# Side-chain swaps in a minibinder against a NarL/FixJ family response regulator

The target was a DNA-binding response regulator of the NarL/FixJ family.

Target sequence: MKRVTEESTSPNVIKVIVANLPIMLCELLQNAFEAVPDIQIIAPVNDVQHLLNAARPLPVDVILLGSSRMESRIENTHGAVSILQSLPEFYKDARVVVLTQDPDYAEVISLFRAGAKGIFGSADLRFELLCKCIRCVHQGQIWAKNELLAHLVSSLSHPRSTNVIDRHGKPLLTTREQQVLHLLSDGLSNSELATVLKLSEHTIKNHLFRIYDKLGVSNRMEAVLYALTPRDVHHPPVQNRPTHPASSNKIAIIKTA

Starting binder sequence: GILFVIETDDYRLVATREGDRIVFNIVTSDGFRIIFFDDDDDNYFIVIQVEGDENDLFRRMAQ

Co-folded model of the target and the binder:
């Protein structure tokens, strides 16, 4: 008689199923989510065969999907893509977060094209961030590492490698700062920047903070967007001294002819 | 409030501050719409919202 009844009493709880995860991680996650009232792992837990061959769909909102070949007997990093492509039509409304180790850009795009809505690196597995990811993905959003930003913007714009100048036509950034900003706009991570420029990551972060200050921006995303916009057709934006964060009271309109 | 607007032949981008995060809203000339923002925690992740077909985004990013 009794089917799943929580739909009549608590529509705000995100129902999560886990699949293809190491058994120890599944147990840790089940215990950790007991203290998180808006997220619930539902049965059956870590049962890939039930997920793929279920005669009756589960009332699931989010699927946490591992990519470990040892747990699933899938031979390589293609395990998550294979599972995504094999999901029954019943689960087309469920949103999938893939937990995987250090995927490169091509792997990230393959996972998204196979139907993933979030990619969570196993090296960055912090429970608080996983909860944020689940909530964001449940709301219809896509979760990815910040390094994807430069690729996203590049796909929408024609990249410009123009020198940033002040309102007097003088370079705003030093030669080294220009190098850092240029590589950042090409999508390099801080560790990749450090490797290419033969500097420590600490030194890279110091360069980035100086760049942010000089540009009047507060973070990496703003700096990348600043570097990719064609500014020298009109005039440089008016920059205030940084007595406040990179949020500016000025509105800059930048157009390309 | 609005921090800046970028307008090109290919897209219009509006950056706004919403509390402790900056939200970027992009509309391309062919009507493709994206919203993205940071995660508020040291800009470690981005969150992307596509208005329409998400597969369009990934197709564009693939080539």

Every structure and binding outcome described here came from computational prediction, and none from measurement.

## 1. Asp38Ile/Met61Leu

The binder bearing Asp38Ile/Met61Leu was predicted to hold the target about as well as the starting sequence, which remained the working design. Ile38 lay against target Met221, as the aspartate had. In the binder's helix, Leu61 kept the backbone hydrogen bond to target Tyr105 and the packing against Ile109, Leu148, His151 and Leu152, although its side chain left Tyr105. Leucine thus appeared an adequate substitute in this largely nonpolar pocket.

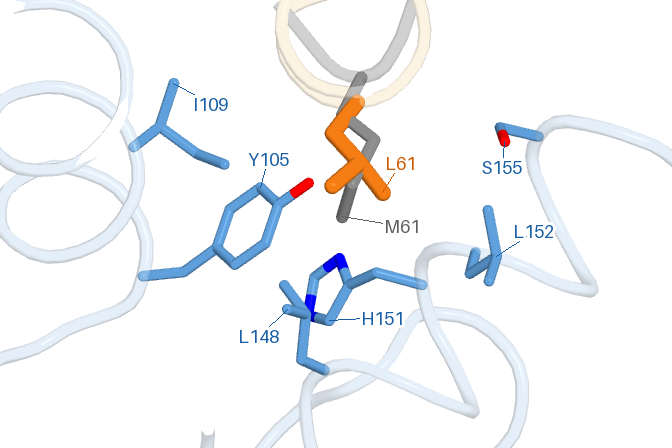
Met61Leu is shown among target Tyr105, Ile109, Leu148, His151 and Leu152, with the old side chain gray, the new one orange and target residues blue. The close-ups each come from a single predicted structure, whose polar contacts are dashed; the text follows the consensus of the predictions, so the two can differ.

## 2. Asn43Leu

There was reason to expect that Asn43Leu made binding far weaker. Asn43, in the loop before the binder's fifth strand, had hydrogen-bonded through its backbone to target Asn146, whereas the variant could not be placed reliably. Leucine has the same backbone groups, so the cause may have been an altered loop conformation.

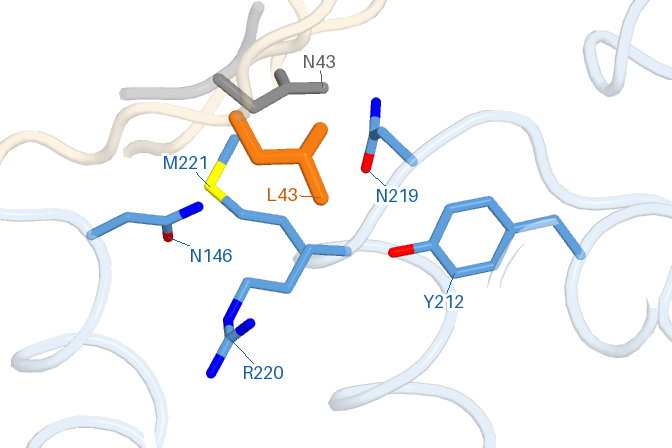
Asn43Leu is overlaid on the earlier pose, near target Asn146, Arg220 and Met221.

## 3. Arg17Asn/Phe58Asn

For Arg17Asn/Phe58Asn, predicted binding was much lower, and no dependable complex emerged. Arg17, on the binder's second strand, had made no consistent target contact, while Phe58 in its helix had rested against target Phe112 and Ile142. Exchanging that ring for a small polar amide was the likelier cause, though neither swap was tested alone.

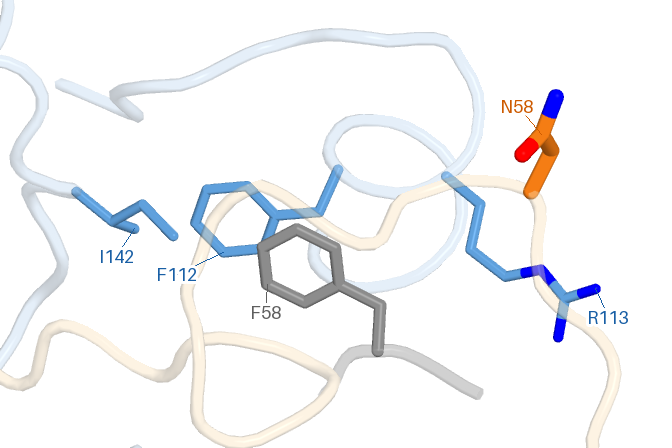
Phe58Asn is overlaid on the earlier pose, beside target Phe112, Arg113 and Ile142.

## 4. Met61Val

Following Met61Val, modelled binding was sharply reduced. The methionine had reached among target Tyr105, Ile109, Leu148, His151 and Leu152; with valine, the binder found no convincing position. Given that leucine had been tolerated, valine was probably too short for the pocket, and its branching next to the backbone also suits helices poorly.

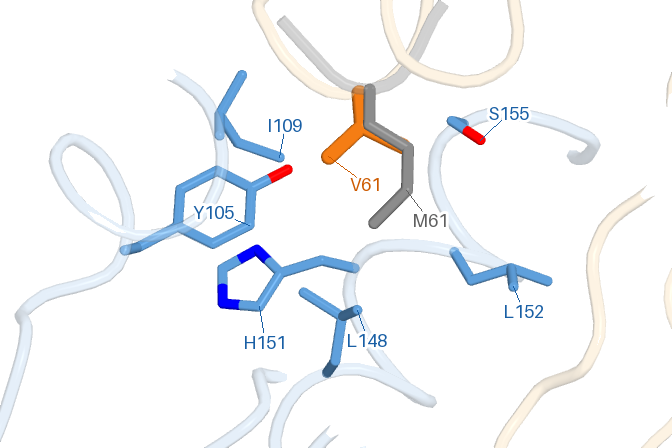
Met61Val is overlaid on the earlier pose, among target Tyr105, Ile109, Leu148 and Leu152.

## 5. Asp42Ser

The Asp42Ser variant was expected to bind more tightly, and it became the working design. In the binder's loop, Asp42 had lacked a stable partner, but Ser42 settled against target Leu129. Binder Asp40 also gained a salt bridge to target Lys132, while the first strand lost backbone hydrogen bonds to target Ala252 and Ile254. A small neutral side chain plausibly sat beside leucine more easily than a carboxylate, which is costly to strip of water.

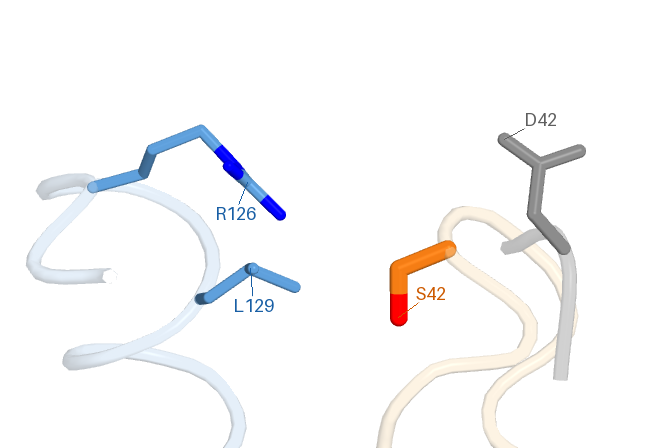
Asp42Ser is shown with target Arg126 and Leu129.

## 6. Asp9Trp/Asp10Thr

Carrying Asp9Trp/Asp10Thr, the binder was predicted to attach about as firmly as the working design, and the pair was not kept. In the loop after the first strand, Asp9 had grazed target Ser248, Asn249 and Lys250, whereas Trp9 lay against target Pro159. Binder position 10 exchanged a hydrogen bond to target His158 for one to the backbone of Leu156. The new partners brought no evident net gain.

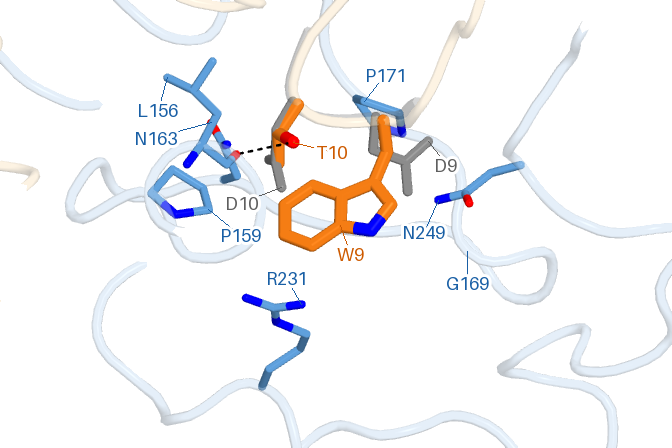
Asp9Trp/Asp10Thr is shown near target Leu156, Pro159 and Asn249, with the old binder laid onto the new pose.

## 7. Ile48Tyr/Phe58Gln

The binder bearing Ile48Tyr/Phe58Gln was computed to hold the target far less well than the working design, and its placement was uncertain. Ile48, on the fifth strand, had paired its backbone with target Ile142 and packed against Ile142 and Leu152. Binder Phe58 had covered target Phe112 and the same Ile142. Either the bulk of tyrosine or the polarity of glutamine could have disrupted this hydrophobic cluster.

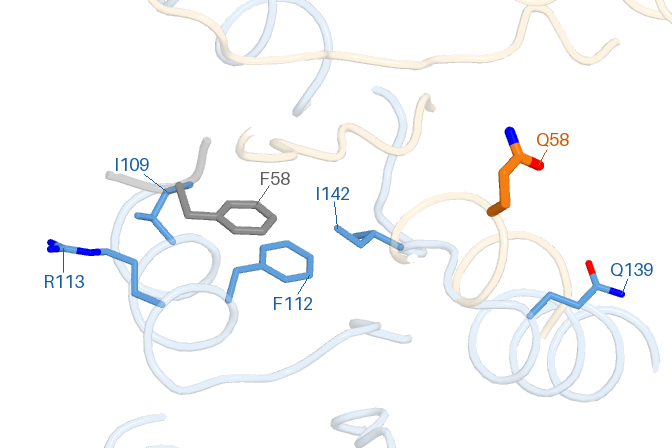
Phe58Gln is overlaid on the earlier pose, near target Ile109, Phe112 and Ile142.

## 8. Asp38Ile

Asp38Ile alone was expected to make binding much weaker. The binder shifted, and this fourth-strand residue moved from target Met221 to Leu149. Binder Phe24 and Phe36 also left Met221, and the salt bridge from Asp40 to target Lys132 disappeared. The same swap had been tolerated in design 1, alongside Leu61 and Asp42, so its cost seemed to depend on the surrounding sequence.

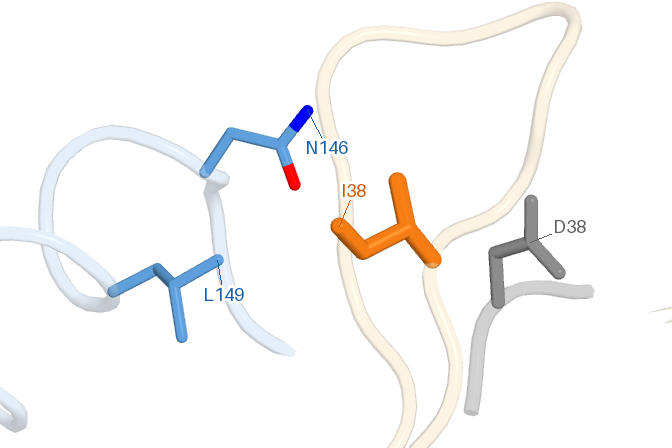
Asp38Ile is shown with target Asn146 and Leu149, with the old binder laid onto the new pose.

## 9. Val47Ile

For Val47Ile, computed binding was lower. Val47, on the fifth strand, had fitted against target Cys136, Gln141 and Trp143. In a shifted pose, Ile47 instead met target Ile142 through both backbone and side chain, and binder Asp40 and Asp41 lost their salt bridges to target Lys132. The valine's site apparently had little room for another carbon.

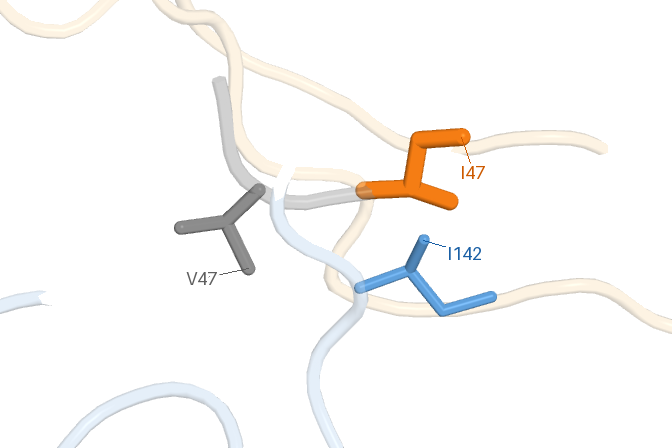
Val47Ile is shown beside target Ile142, with the old binder laid onto the new pose.

## 10. Thr8Ser/Met61His

Following Thr8Ser/Met61His, predicted binding fell steeply, leaving no trustworthy pose. Thr8, on the first strand, had only brushed target Lys250, whereas binder Met61 had been surrounded by target Ile109, Leu148, His151, Leu152 and Ser155. A rigid, polar imidazole in that pocket was the more probable problem, although a contribution from Ser8 could not be excluded.

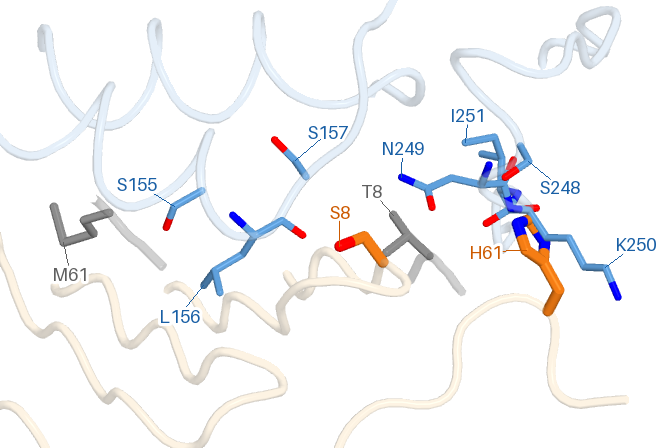
Thr8Ser/Met61His is overlaid on the earlier pose, with target Ser155, Leu156 and Lys250.

## 11. Phe45Trp/Phe58Met

The Phe45Trp/Phe58Met variant was expected to bind far less tightly than the working design. On the fifth strand, Trp45 retained the phenylalanine's contacts with target Phe120, Trp143, Ala144 and Lys145 but lost Leu129. Binder Met58 still touched target Phe112 but no longer Ile142. Both sites may have fitted a phenyl ring better, but the effects of the swaps could not be separated.

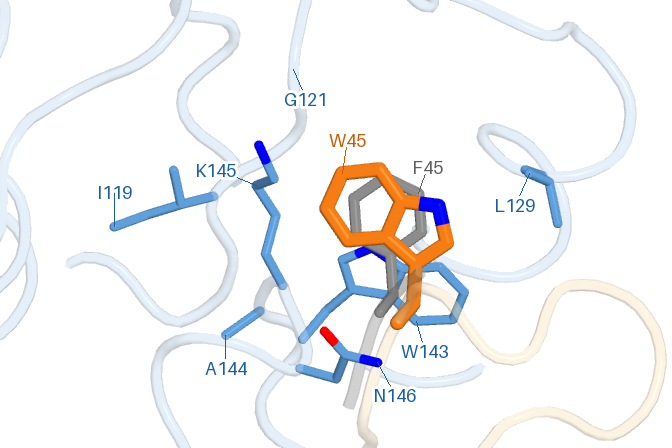
Phe45Trp is shown among target Leu129, Trp143, Ala144 and Lys145.

## 12. Tyr44Asp

With Tyr44Asp, the binder was modelled as attaching with roughly equal firmness, so the working design stood. This loop residue gave up a hydrogen bond to target Asp124 and packing against Asp124 and Lys145, but preserved its backbone pairing with target Asn146. That suggested the main chain mattered more here than the ring.

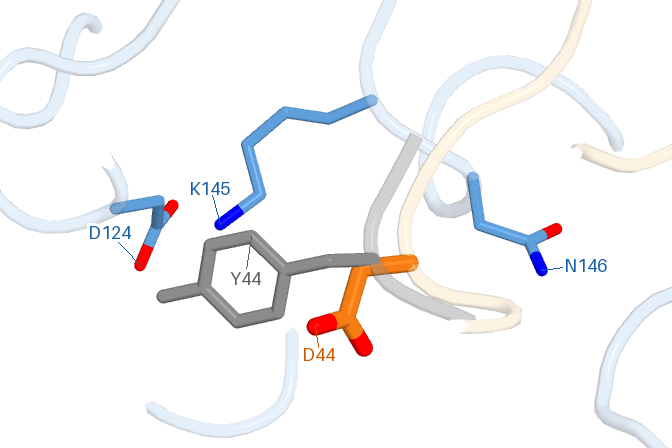
Tyr44Asp is shown with target Asp124, Lys145 and Asn146.

## 13. Phe4Leu

The binder bearing Phe4Leu was predicted to hold the target less well. Phe4, on the first strand, had no persistent target contact in the working design, while Leu4 touched target Ile253. Elsewhere, binder Asp40 lost its salt bridge to target Lys132, and binder Ile46 parted from target Met221. Those losses may have outweighed the gains, but the contacts gave no clear explanation.

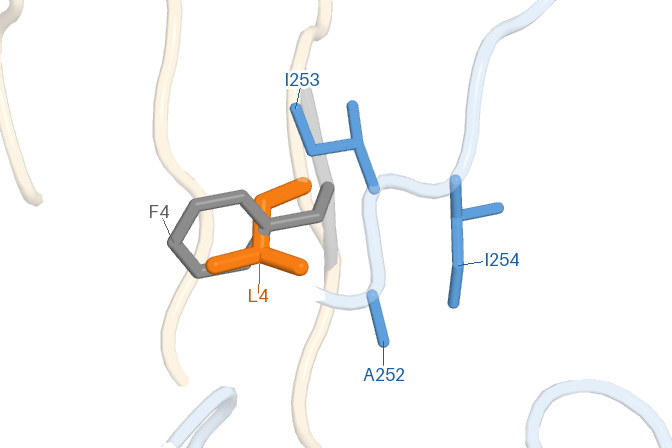
Phe4Leu is shown beside target Ala252, Ile253 and Ile254, with the old binder laid onto the new pose.

## 14. Phe36Ile

There was reason to expect that Phe36Ile made binding much stronger, and it joined Ser42 in the working design. On the fourth strand, Phe36 had contacted target Leu149 and Met221; Ile36 contacted Leu149 and Leu152. Binder Phe24 likewise moved from Met221 to Leu149, and binder Ile46 reached target Leu148. The smaller side chain, well suited to a strand, probably let the sheet fit more closely against these helical leucines.

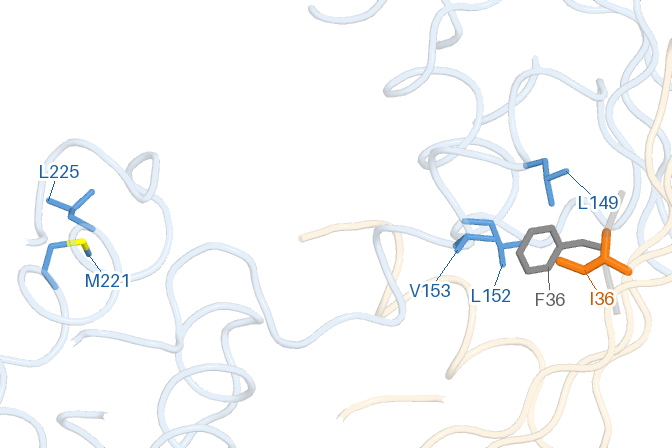
Phe36Ile is shown among target Leu149, Leu152, Val153 and Met221.

## 15. Asn43Pro/Tyr44Asp

For Asn43Pro/Tyr44Asp, predicted binding was higher, and both swaps entered the working design. Both loop positions kept their backbone hydrogen bonds to target Asn146, while target Lys132 gained a salt bridge from binder Asp41 and a hydrogen bond from Ser42. Proline may have fixed a favorable loop shape that leucine could not support. Tyr44Asp had been neutral alone, which pointed toward the proline, but that comparison predated Ile36.

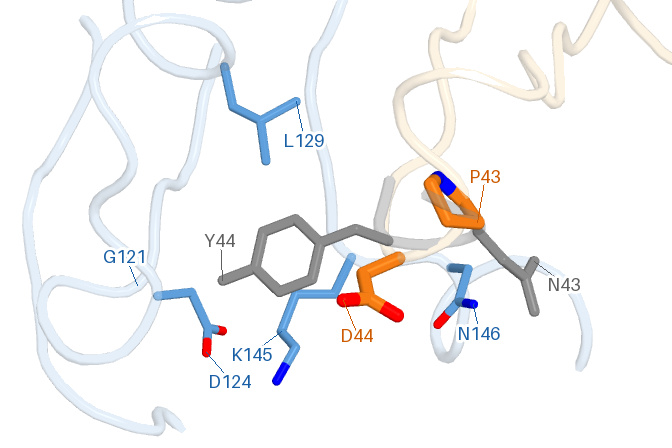
Asn43Pro/Tyr44Asp is shown with target Asp124, Leu129, Lys145 and Asn146.

## 16. Ile46Phe

Following Ile46Phe, computed binding was greatly reduced. This fifth-strand residue kept its backbone pairing with target Ala144 and its contacts with Asn146 and Leu149, but no longer packed against Ala144. The ring may have been too bulky to sit as isoleucine had, although so modest a change in contacts hardly explained so large a loss.

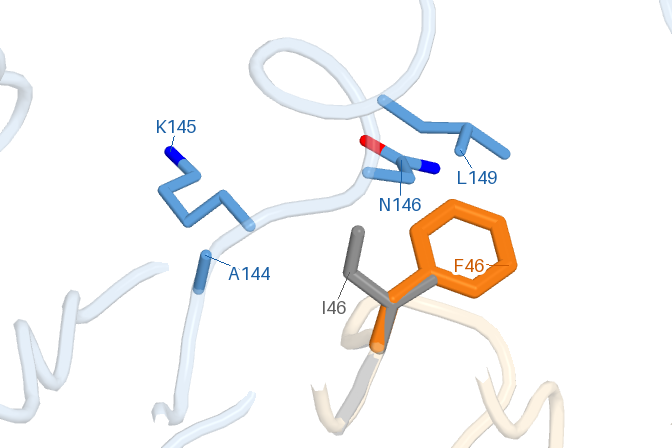
Ile46Phe is shown with target Ala144, Asn146 and Leu149, with the old binder laid onto the new pose.

## 17. Asp10Asn

The Asp10Asn variant was expected to bind less tightly than the working design. The loop aspartate had skimmed target Leu156, Ser157 and His158, and the asparagine skimmed only Leu156. Binder Tyr11 lost contact with target Val153, as did binder Thr28 with target Leu156. The charge may have helped position this edge of the interface indirectly.

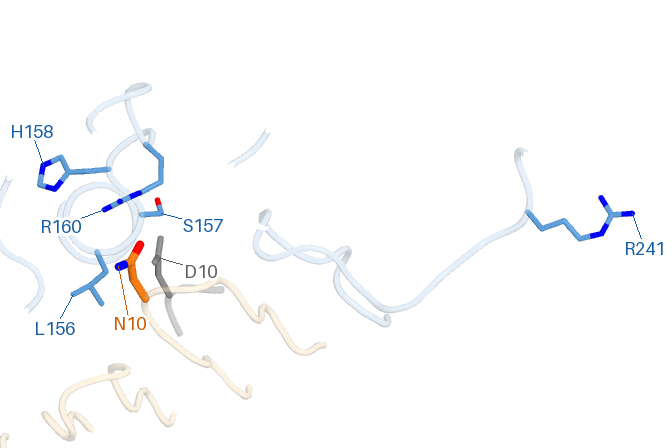
Asp10Asn is shown near target Leu156, Ser157, His158 and Arg160.

## The final design and the target's preferences

The best sequence was design 15, which carried Phe36Ile/Asp42Ser/Asn43Pro/Tyr44Asp. Its predicted binding ranked far above that of the start, and its interface was modelled with confidence.

Final binder sequence: GILFVIETDDYRLVATREGDRIVFNIVTSDGFRIIIFDDDDSPDFIVIQVEGDENDLFRRMAQ

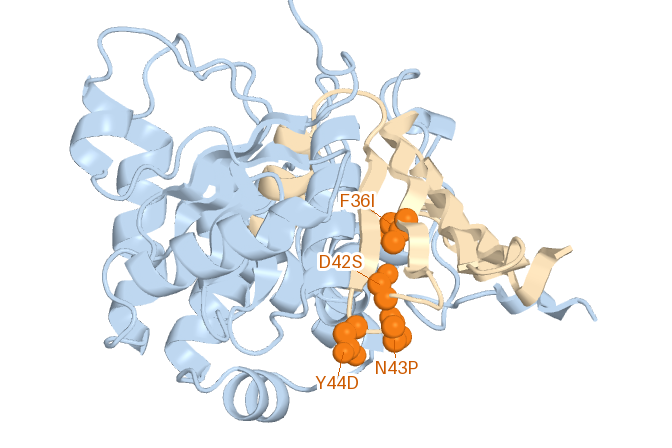
The final complex is shown with the target pale blue, the binder pale orange and the side chains that differ from the start as orange spheres.

The predictions favored a binder whose residues 44, 46 and 48 paired backbones with target Asn146, Ala144 and Ile142. Along that stretch they favored closely sized hydrophobic side chains: Phe45, Ile46, Val47 and Ile48. Enlargement was unfavorable at 46 and 47, and at 45 and 48 it was tried only in poorly ranked pairs.

In the binder's helix, the models favored Phe58 against target Phe112 and Ile142, although it was never replaced alone. Position 61 suited a long nonpolar side chain, methionine or possibly leucine. Binder Glu54 formed salt bridges with target Arg95 and Lys117 but was not varied.

Elsewhere in the binder, the predictions favored a compact isoleucine at 36 facing target Leu149 and Leu152, a small neutral residue at 42 and probably proline at 43, with nearby aspartates engaging target Lys132. They argued against short or polar residues at 58 and 61, leucine at 43, and the swaps tried singly at Phe4, Asp10 and Asp38.